# Replacements in an antibody Fv against Cas2

The starting design is an antibody Fv modelled against a helical face and adjoining loops of the bacterial CRISPR-associated endonuclease Cas2. All structures and binding effects described here are computed, not measured.

Cas2 sequence: MLVLITYDVQTSSMGGTKRLRKVAKACQNYGQRVQNSVFECIVDSTQLTSLKLELTSLIDEEKDSLRIYRLGNNYKTKVEHIGAKPSIDLEDPLIF

Starting Fv: VH: QITLKESGPTLVKPTQTLTLTCTVSGFSLTDDAVHWIRQPPGKALEWLGVIYANGLTRYNAAFMSRLTITKDNSKNQVVLTMNNMDPVDTATYYCAREKHGLFVLDYWGQGTLVTVSS VL: DIQMTQSPSSLSASVGDRVTITCKASQDILDDLAWYQQKPGKAPKLLIYDASNRFTGVPDRFSGSGYGTDFTFTISSLQPEDIATYFCQQDEDLPYTFGQGTKLEIK

HC and LC mark the antibody's heavy and light chains, each numbered sequentially. Acidic LC residues face Cas2 K18, R21, K22 and K25. HC F103 lies against Cas2 K18, R19, K22 and L58, while CDR-H2 and HC H100 follow the target from L53 to I59. This design is the current lead until a variant outranks it.

## LC D32Q

Q: LC D32 in CDR-L1 rests against Cas2 K18 and forms salt bridges with K18 and R21. What does glutamine do here?

A: The modelled interaction gets much weaker, and no reliable pose emerges. A neutral amide cannot form salt bridges, which is the likely cost.

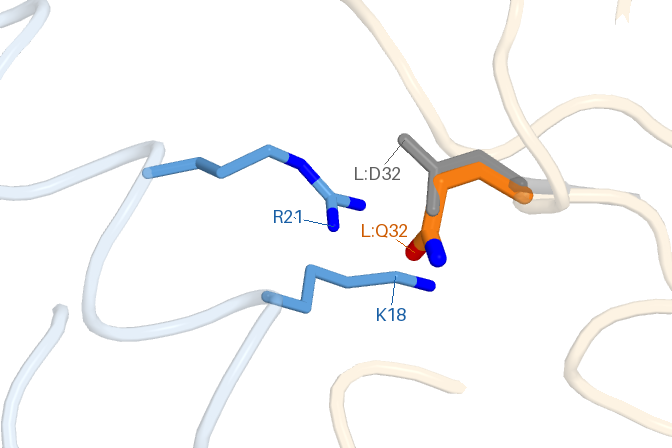
LC D32Q is overlaid on the earlier pose near Cas2 K18 and R21, with the old side chain gray, the new one orange and target residues blue. These views use one predicted model apiece and draw its polar contacts as dashes; the text goes by what most predictions agree on, which may be fewer bonds.

## LC D91R

Q: LC D91 in CDR-L3 pairs with the charge of Cas2 K18, and its backbone hydrogen-bonds to K22. How does arginine fare?

A: It is far inferior by the score, and its placement is uncertain. A long, positive side chain is probably repelled by these lysines.

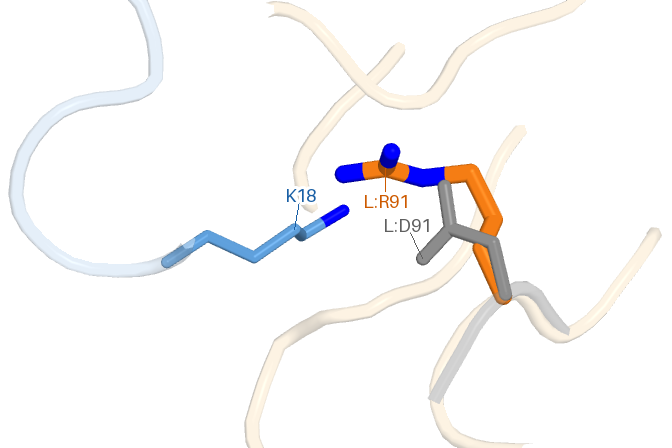
LC D91R is superimposed on the earlier pose beside Cas2 K18.

## LC D91Y

Q: What if the same aspartate, the salt-bridge partner of Cas2 K18, becomes tyrosine?

A: The modelled interaction weakens. The ring lies against Cas2 K18, the backbone bond to K22 survives, and LC D31 picks up a salt bridge to K18. These contacts apparently do not make up for the missing acid.

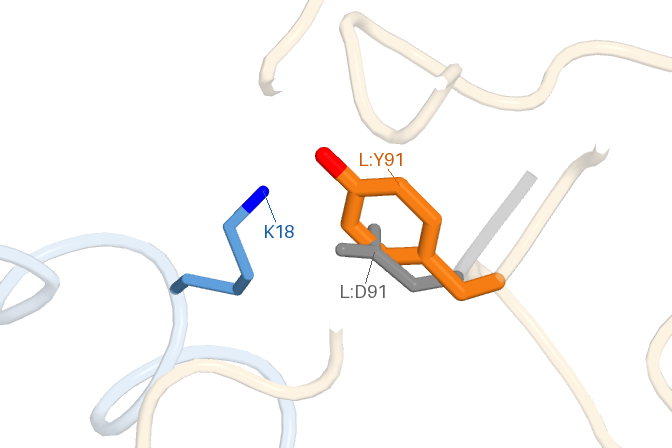
LC D91Y is shown with Cas2 K18.

## LC D93Y

Q: LC D93 in CDR-L3 forms a salt bridge with Cas2 K25. What follows its replacement by tyrosine?

A: By the score, this variant is far inferior to the current lead. With no dependable pose, it is unclear whether the lost charge or the added bulk matters more.

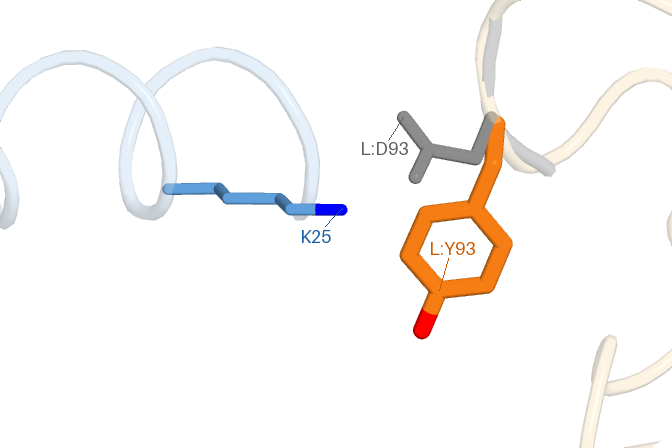
LC D93Y is laid over the earlier pose next to Cas2 K25.

## LC L30Y

Q: LC L30 in CDR-L1 leans against Cas2 R21. How does tyrosine compare?

A: The modelled interaction gets stronger, and this variant becomes the current lead. Tyrosine touches the same arginine, so the contacts alone do not explain the gain. Its flat ring may suit the flat, charged guanidinium group better than leucine does.

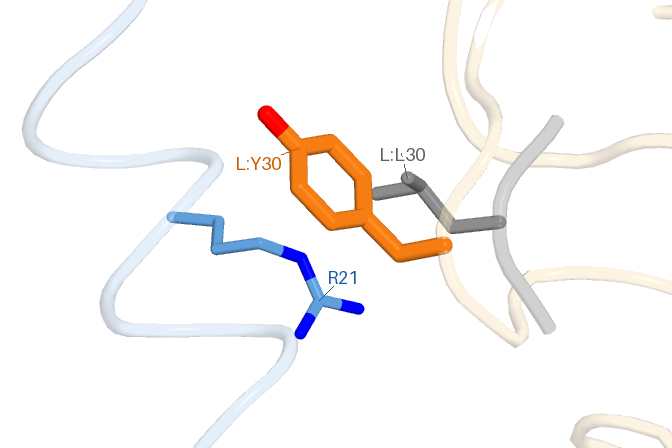
LC L30Y appears beside Cas2 R21.

## HC H100Q

Q: HC H100 in CDR-H3 touches Cas2 S57 and hydrogen-bonds to the backbone of I59. What changes with glutamine?

A: The variant is superior by the score, so HC H100Q joins LC L30Y in the current lead. Glutamine bonds to the Cas2 backbone at T56, S57 and I59, although HC R58 loses a salt bridge with Cas2 E54. The flexible amide probably reaches these backbone groups more easily than a rigid ring.

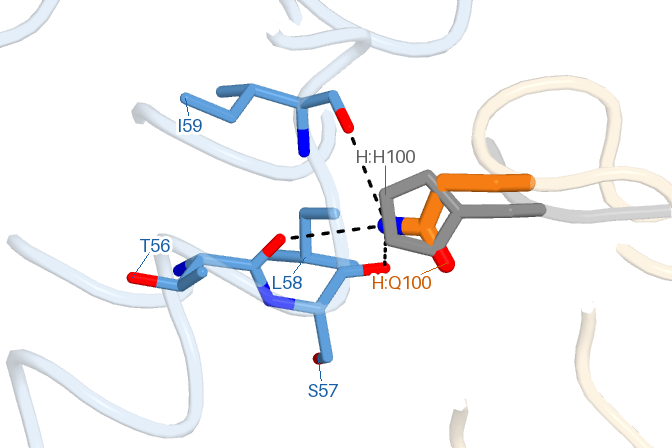
HC H100Q is drawn with Cas2 T56, S57, L58 and I59.

## HC G101Q

Q: HC G101 in CDR-H3 hydrogen-bonds through its backbone to Cas2 R19. What happens when it becomes glutamine?

A: A weaker modelled interaction results. Glutamine meets Cas2 D60, HC N54 settles against Cas2 L53, and HC R58 regains its salt bridge, but the bond to Cas2 R19 is gone. Glycine may permit a loop shape that this bond needs.

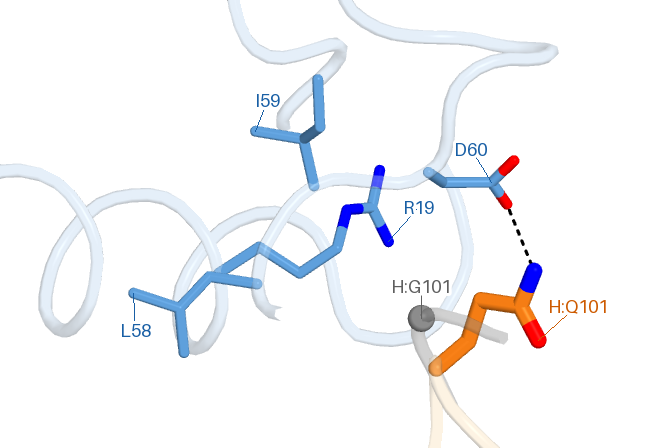
HC G101Q is shown among Cas2 R19, L58, I59 and D60.

## HC L56Y

Q: HC L56 in CDR-H2 sits against Cas2 L53. What is the effect of tyrosine?

A: The modelled interaction is about unchanged, and the current lead keeps leucine. Tyrosine covers Cas2 L53 and E54, and HC R58 bridges to that same glutamate. Extra contact here seems to add little.

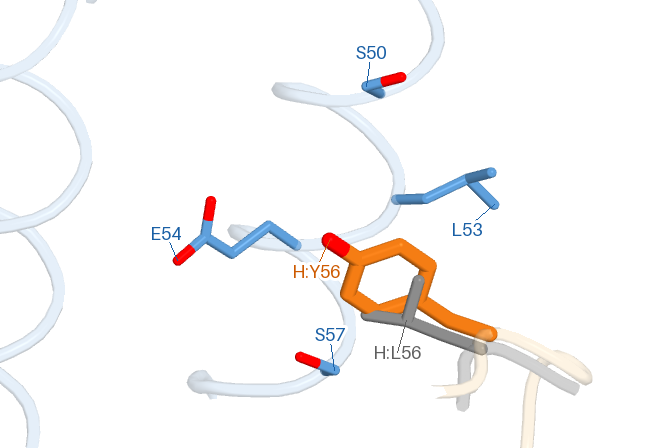
HC L56Y appears with Cas2 S50, L53, E54 and S57.

## LC Y49V

Q: The framework residue LC Y49 contacts Cas2 M14. How does the smaller valine do?

A: It is about level by the score and is not carried forward. Valine makes no lasting contact with the target, which suggests that the ring contributes little, perhaps because HC L102 also covers Cas2 M14.

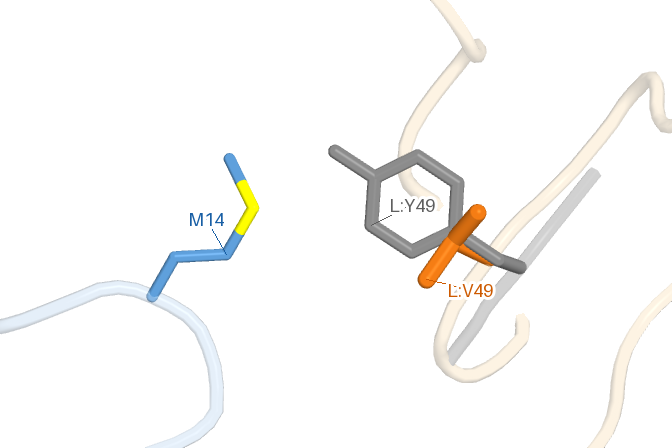
LC Y49V is drawn with Cas2 M14.

## LC D93T

Q: LC D93 still pairs with Cas2 K25 in the current lead. What does threonine bring?

A: The modelled interaction holds roughly steady, and aspartate stays. Threonine only grazes Cas2 K22 and K25, while LC E92 gains a salt bridge to K22. The charge at LC 93 thus looks dispensable, and bulk is the likelier problem with LC D93Y, although that variant has a different parent design.

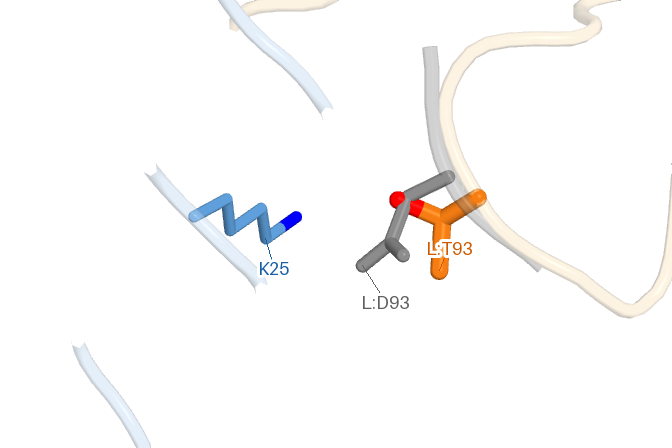
LC D93T is shown near Cas2 K25.

## LC D32Q with LC L30Y and HC H100Q

Q: LC D32 retains its salt bridges to Cas2 K18 and R21. How does glutamine fare in the current lead?

A: Once more the modelled interaction gets far weaker, and the complex has no trustworthy pose. The same result in both settings points to a need for negative charge between these basic residues.

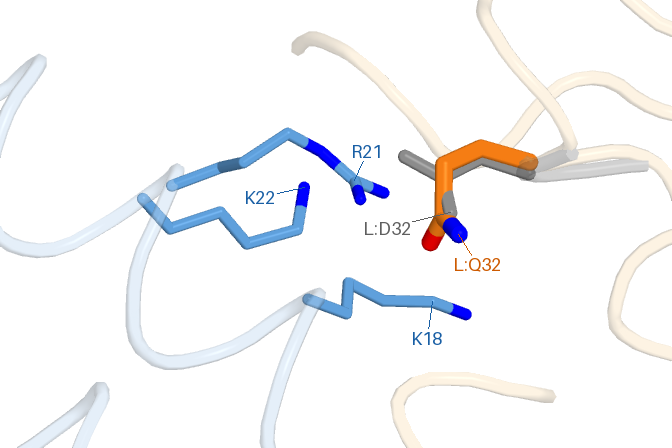
LC D32Q is overlaid on the earlier pose with Cas2 K18, R21 and K22.

## LC D91K

Q: What if lysine takes the place of LC D91, with its salt bridge to Cas2 K18 and backbone bond to K22?

A: The variant is inferior by the score. Its backbone now bonds to Cas2 K18, but like charges sit close together, and the salt bridges from LC D50 to Cas2 K18 and LC D31 to Cas2 R21 disappear. New bridges from LC E92 and D93 apparently cannot compensate. Arginine, tyrosine and lysine all remove the acid, which is probably their shared cost.

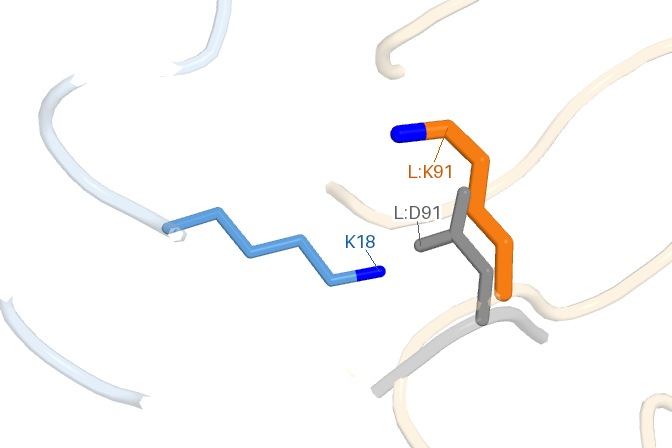
LC D91K appears next to Cas2 K18.

## HC G101L

Q: HC G101 offers only its backbone to Cas2 R19. What does a hydrophobic leucine do there?

A: It weakens the modelled interaction. Leucine lies against Cas2 I59 and D60, but the R19 bond is lost, as are the contacts of HC Y52 with Cas2 S57 and HC L102 with Cas2 M14. Making room for the side chain seems to displace its neighbors.

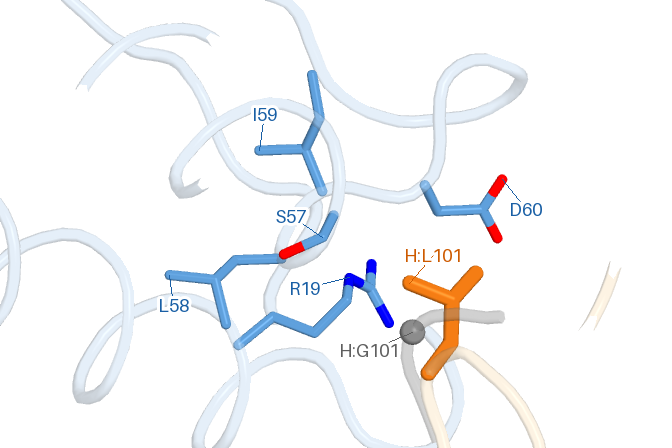
HC G101L is drawn with Cas2 R19 and S57 through D60.

## HC F103Q

Q: HC F103 in CDR-H3 nestles among Cas2 K18, R19, K22 and L58. How does a polar glutamine compare?

A: By the score, it is inferior. Glutamine still touches Cas2 K18 and K22 and hydrogen-bonds to the latter, but leaves R19 and L58, while LC D32 loses its bridge to K18. The leucine and the hydrocarbon stems of the basic residues likely form a surface better filled by a nonpolar ring.

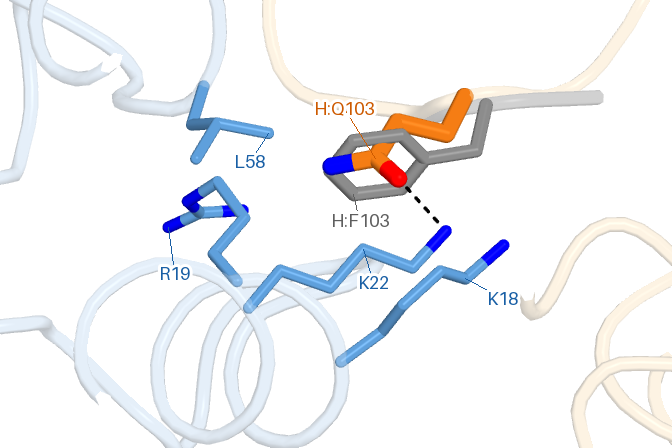
HC F103Q is shown among Cas2 K18, R19, K22 and L58.

## HC G101R

Q: HC G101 bonds to Cas2 R19 and lies near the target's acidic D60. What comes of arginine here?

A: The modelled interaction gets weaker. Arginine contacts Cas2 I59 and D60 and bonds to the I59 backbone, but it forms no salt bridge, and the R19 bond vanishes. Polar, hydrophobic and charged replacements all lose that bond, suggesting that the loop fits best with no side chain here.

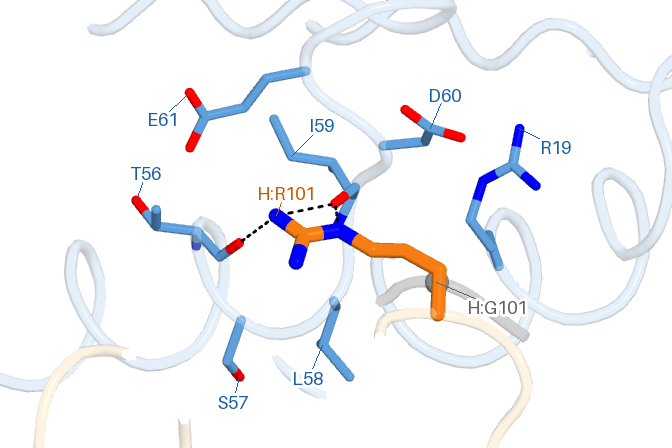
HC G101R appears with Cas2 R19 and T56 through E61.

## HC A53H

Q: HC A53 in CDR-H2 has no persistent contact with Cas2. What happens with histidine?

A: The modelled interaction strengthens, and the replacement enters the current lead. Histidine rests on Cas2 T56 and hydrogen-bonds to E61. HC Q100 also shifts, trading its bonds to the Cas2 T56 and S57 backbone for contact with D60 and E61 and a bond to the E61 backbone. The larger polar side chain probably helps by spanning a gap that alanine cannot.

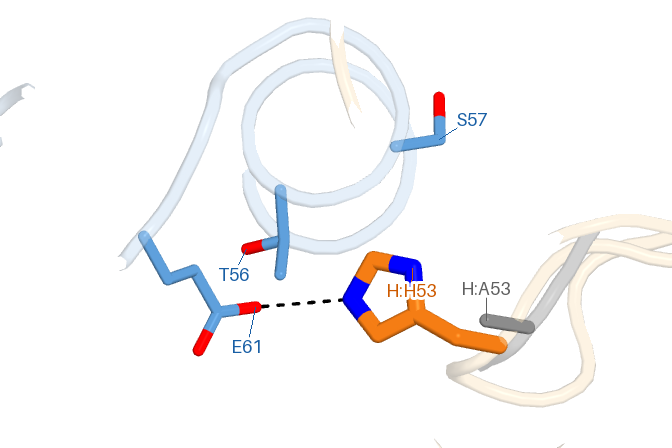
HC A53H is drawn with Cas2 T56, S57 and E61.

## HC Y52L

Q: Next door in CDR-H2, HC Y52 lies against Cas2 S57. How does leucine fare?

A: This variant is far inferior by the score. Leucine still touches Cas2 S57, but HC H53 leaves Cas2 T56, HC N54 loses its bond to the Cas2 L53 backbone, and HC Q100 parts from Cas2 D60. The tyrosine ring may brace the surrounding residues in their contact positions.

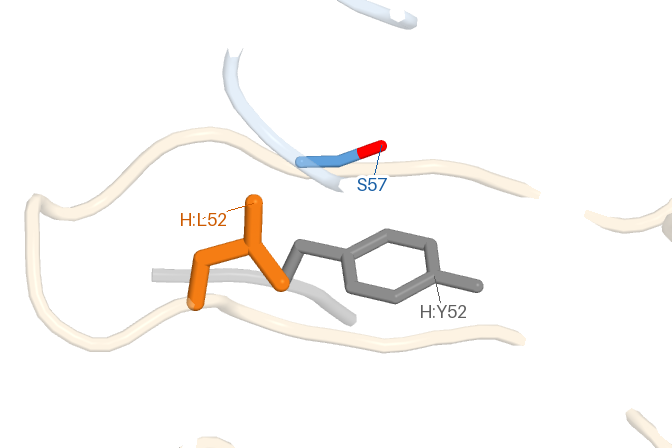
HC Y52L is shown beside Cas2 S57.

## LC L30Y, HC H100Q and HC A53H together

The best design overall carries these three replacements. It is far superior to the starting design by the score, and its interface is predicted with confidence.

Final Fv: VH: QITLKESGPTLVKPTQTLTLTCTVSGFSLTDDAVHWIRQPPGKALEWLGVIYHNGLTRYNAAFMSRLTITKDNSKNQVVLTMNNMDPVDTATYYCAREKQGLFVLDYWGQGTLVTVSS VL: DIQMTQSPSSLSASVGDRVTITCKASQDIYDDLAWYQQKPGKAPKLLIYDASNRFTGVPDRFSGSGYGTDFTFTISSLQPEDIATYFCQQDEDLPYTFGQGTKLEIK

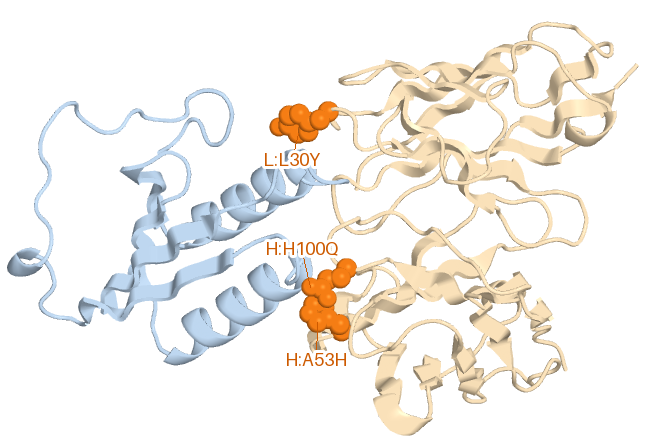
The whole complex shows Cas2 in pale blue and the Fv in pale orange, with LC L30Y, HC H100Q and HC A53H as orange spheres.

## What Cas2 wants from a binder

Against the basic Cas2 helix, the predictions favor aspartates at LC 32 and 91, close to the target's K18, and tyrosine at LC 30 against its R21. They also favor a nonpolar ring at HC 103 and glycine at HC 101, whose backbone meets Cas2 R19. Along Cas2 T56 to E61, they prefer side chains that can reach and hydrogen-bond, namely histidine at HC 53 and glutamine at HC 100, with tyrosine kept at HC 52.

HC 56, LC 49 and LC 93 each tolerate a replacement without predicted gain. The changes to avoid, on this computed evidence, are neutral or positive residues in place of the central LC acids, a bulky ring at LC 93, a side chain at HC 101, and loss of the aromatic ring at HC 52 or HC 103.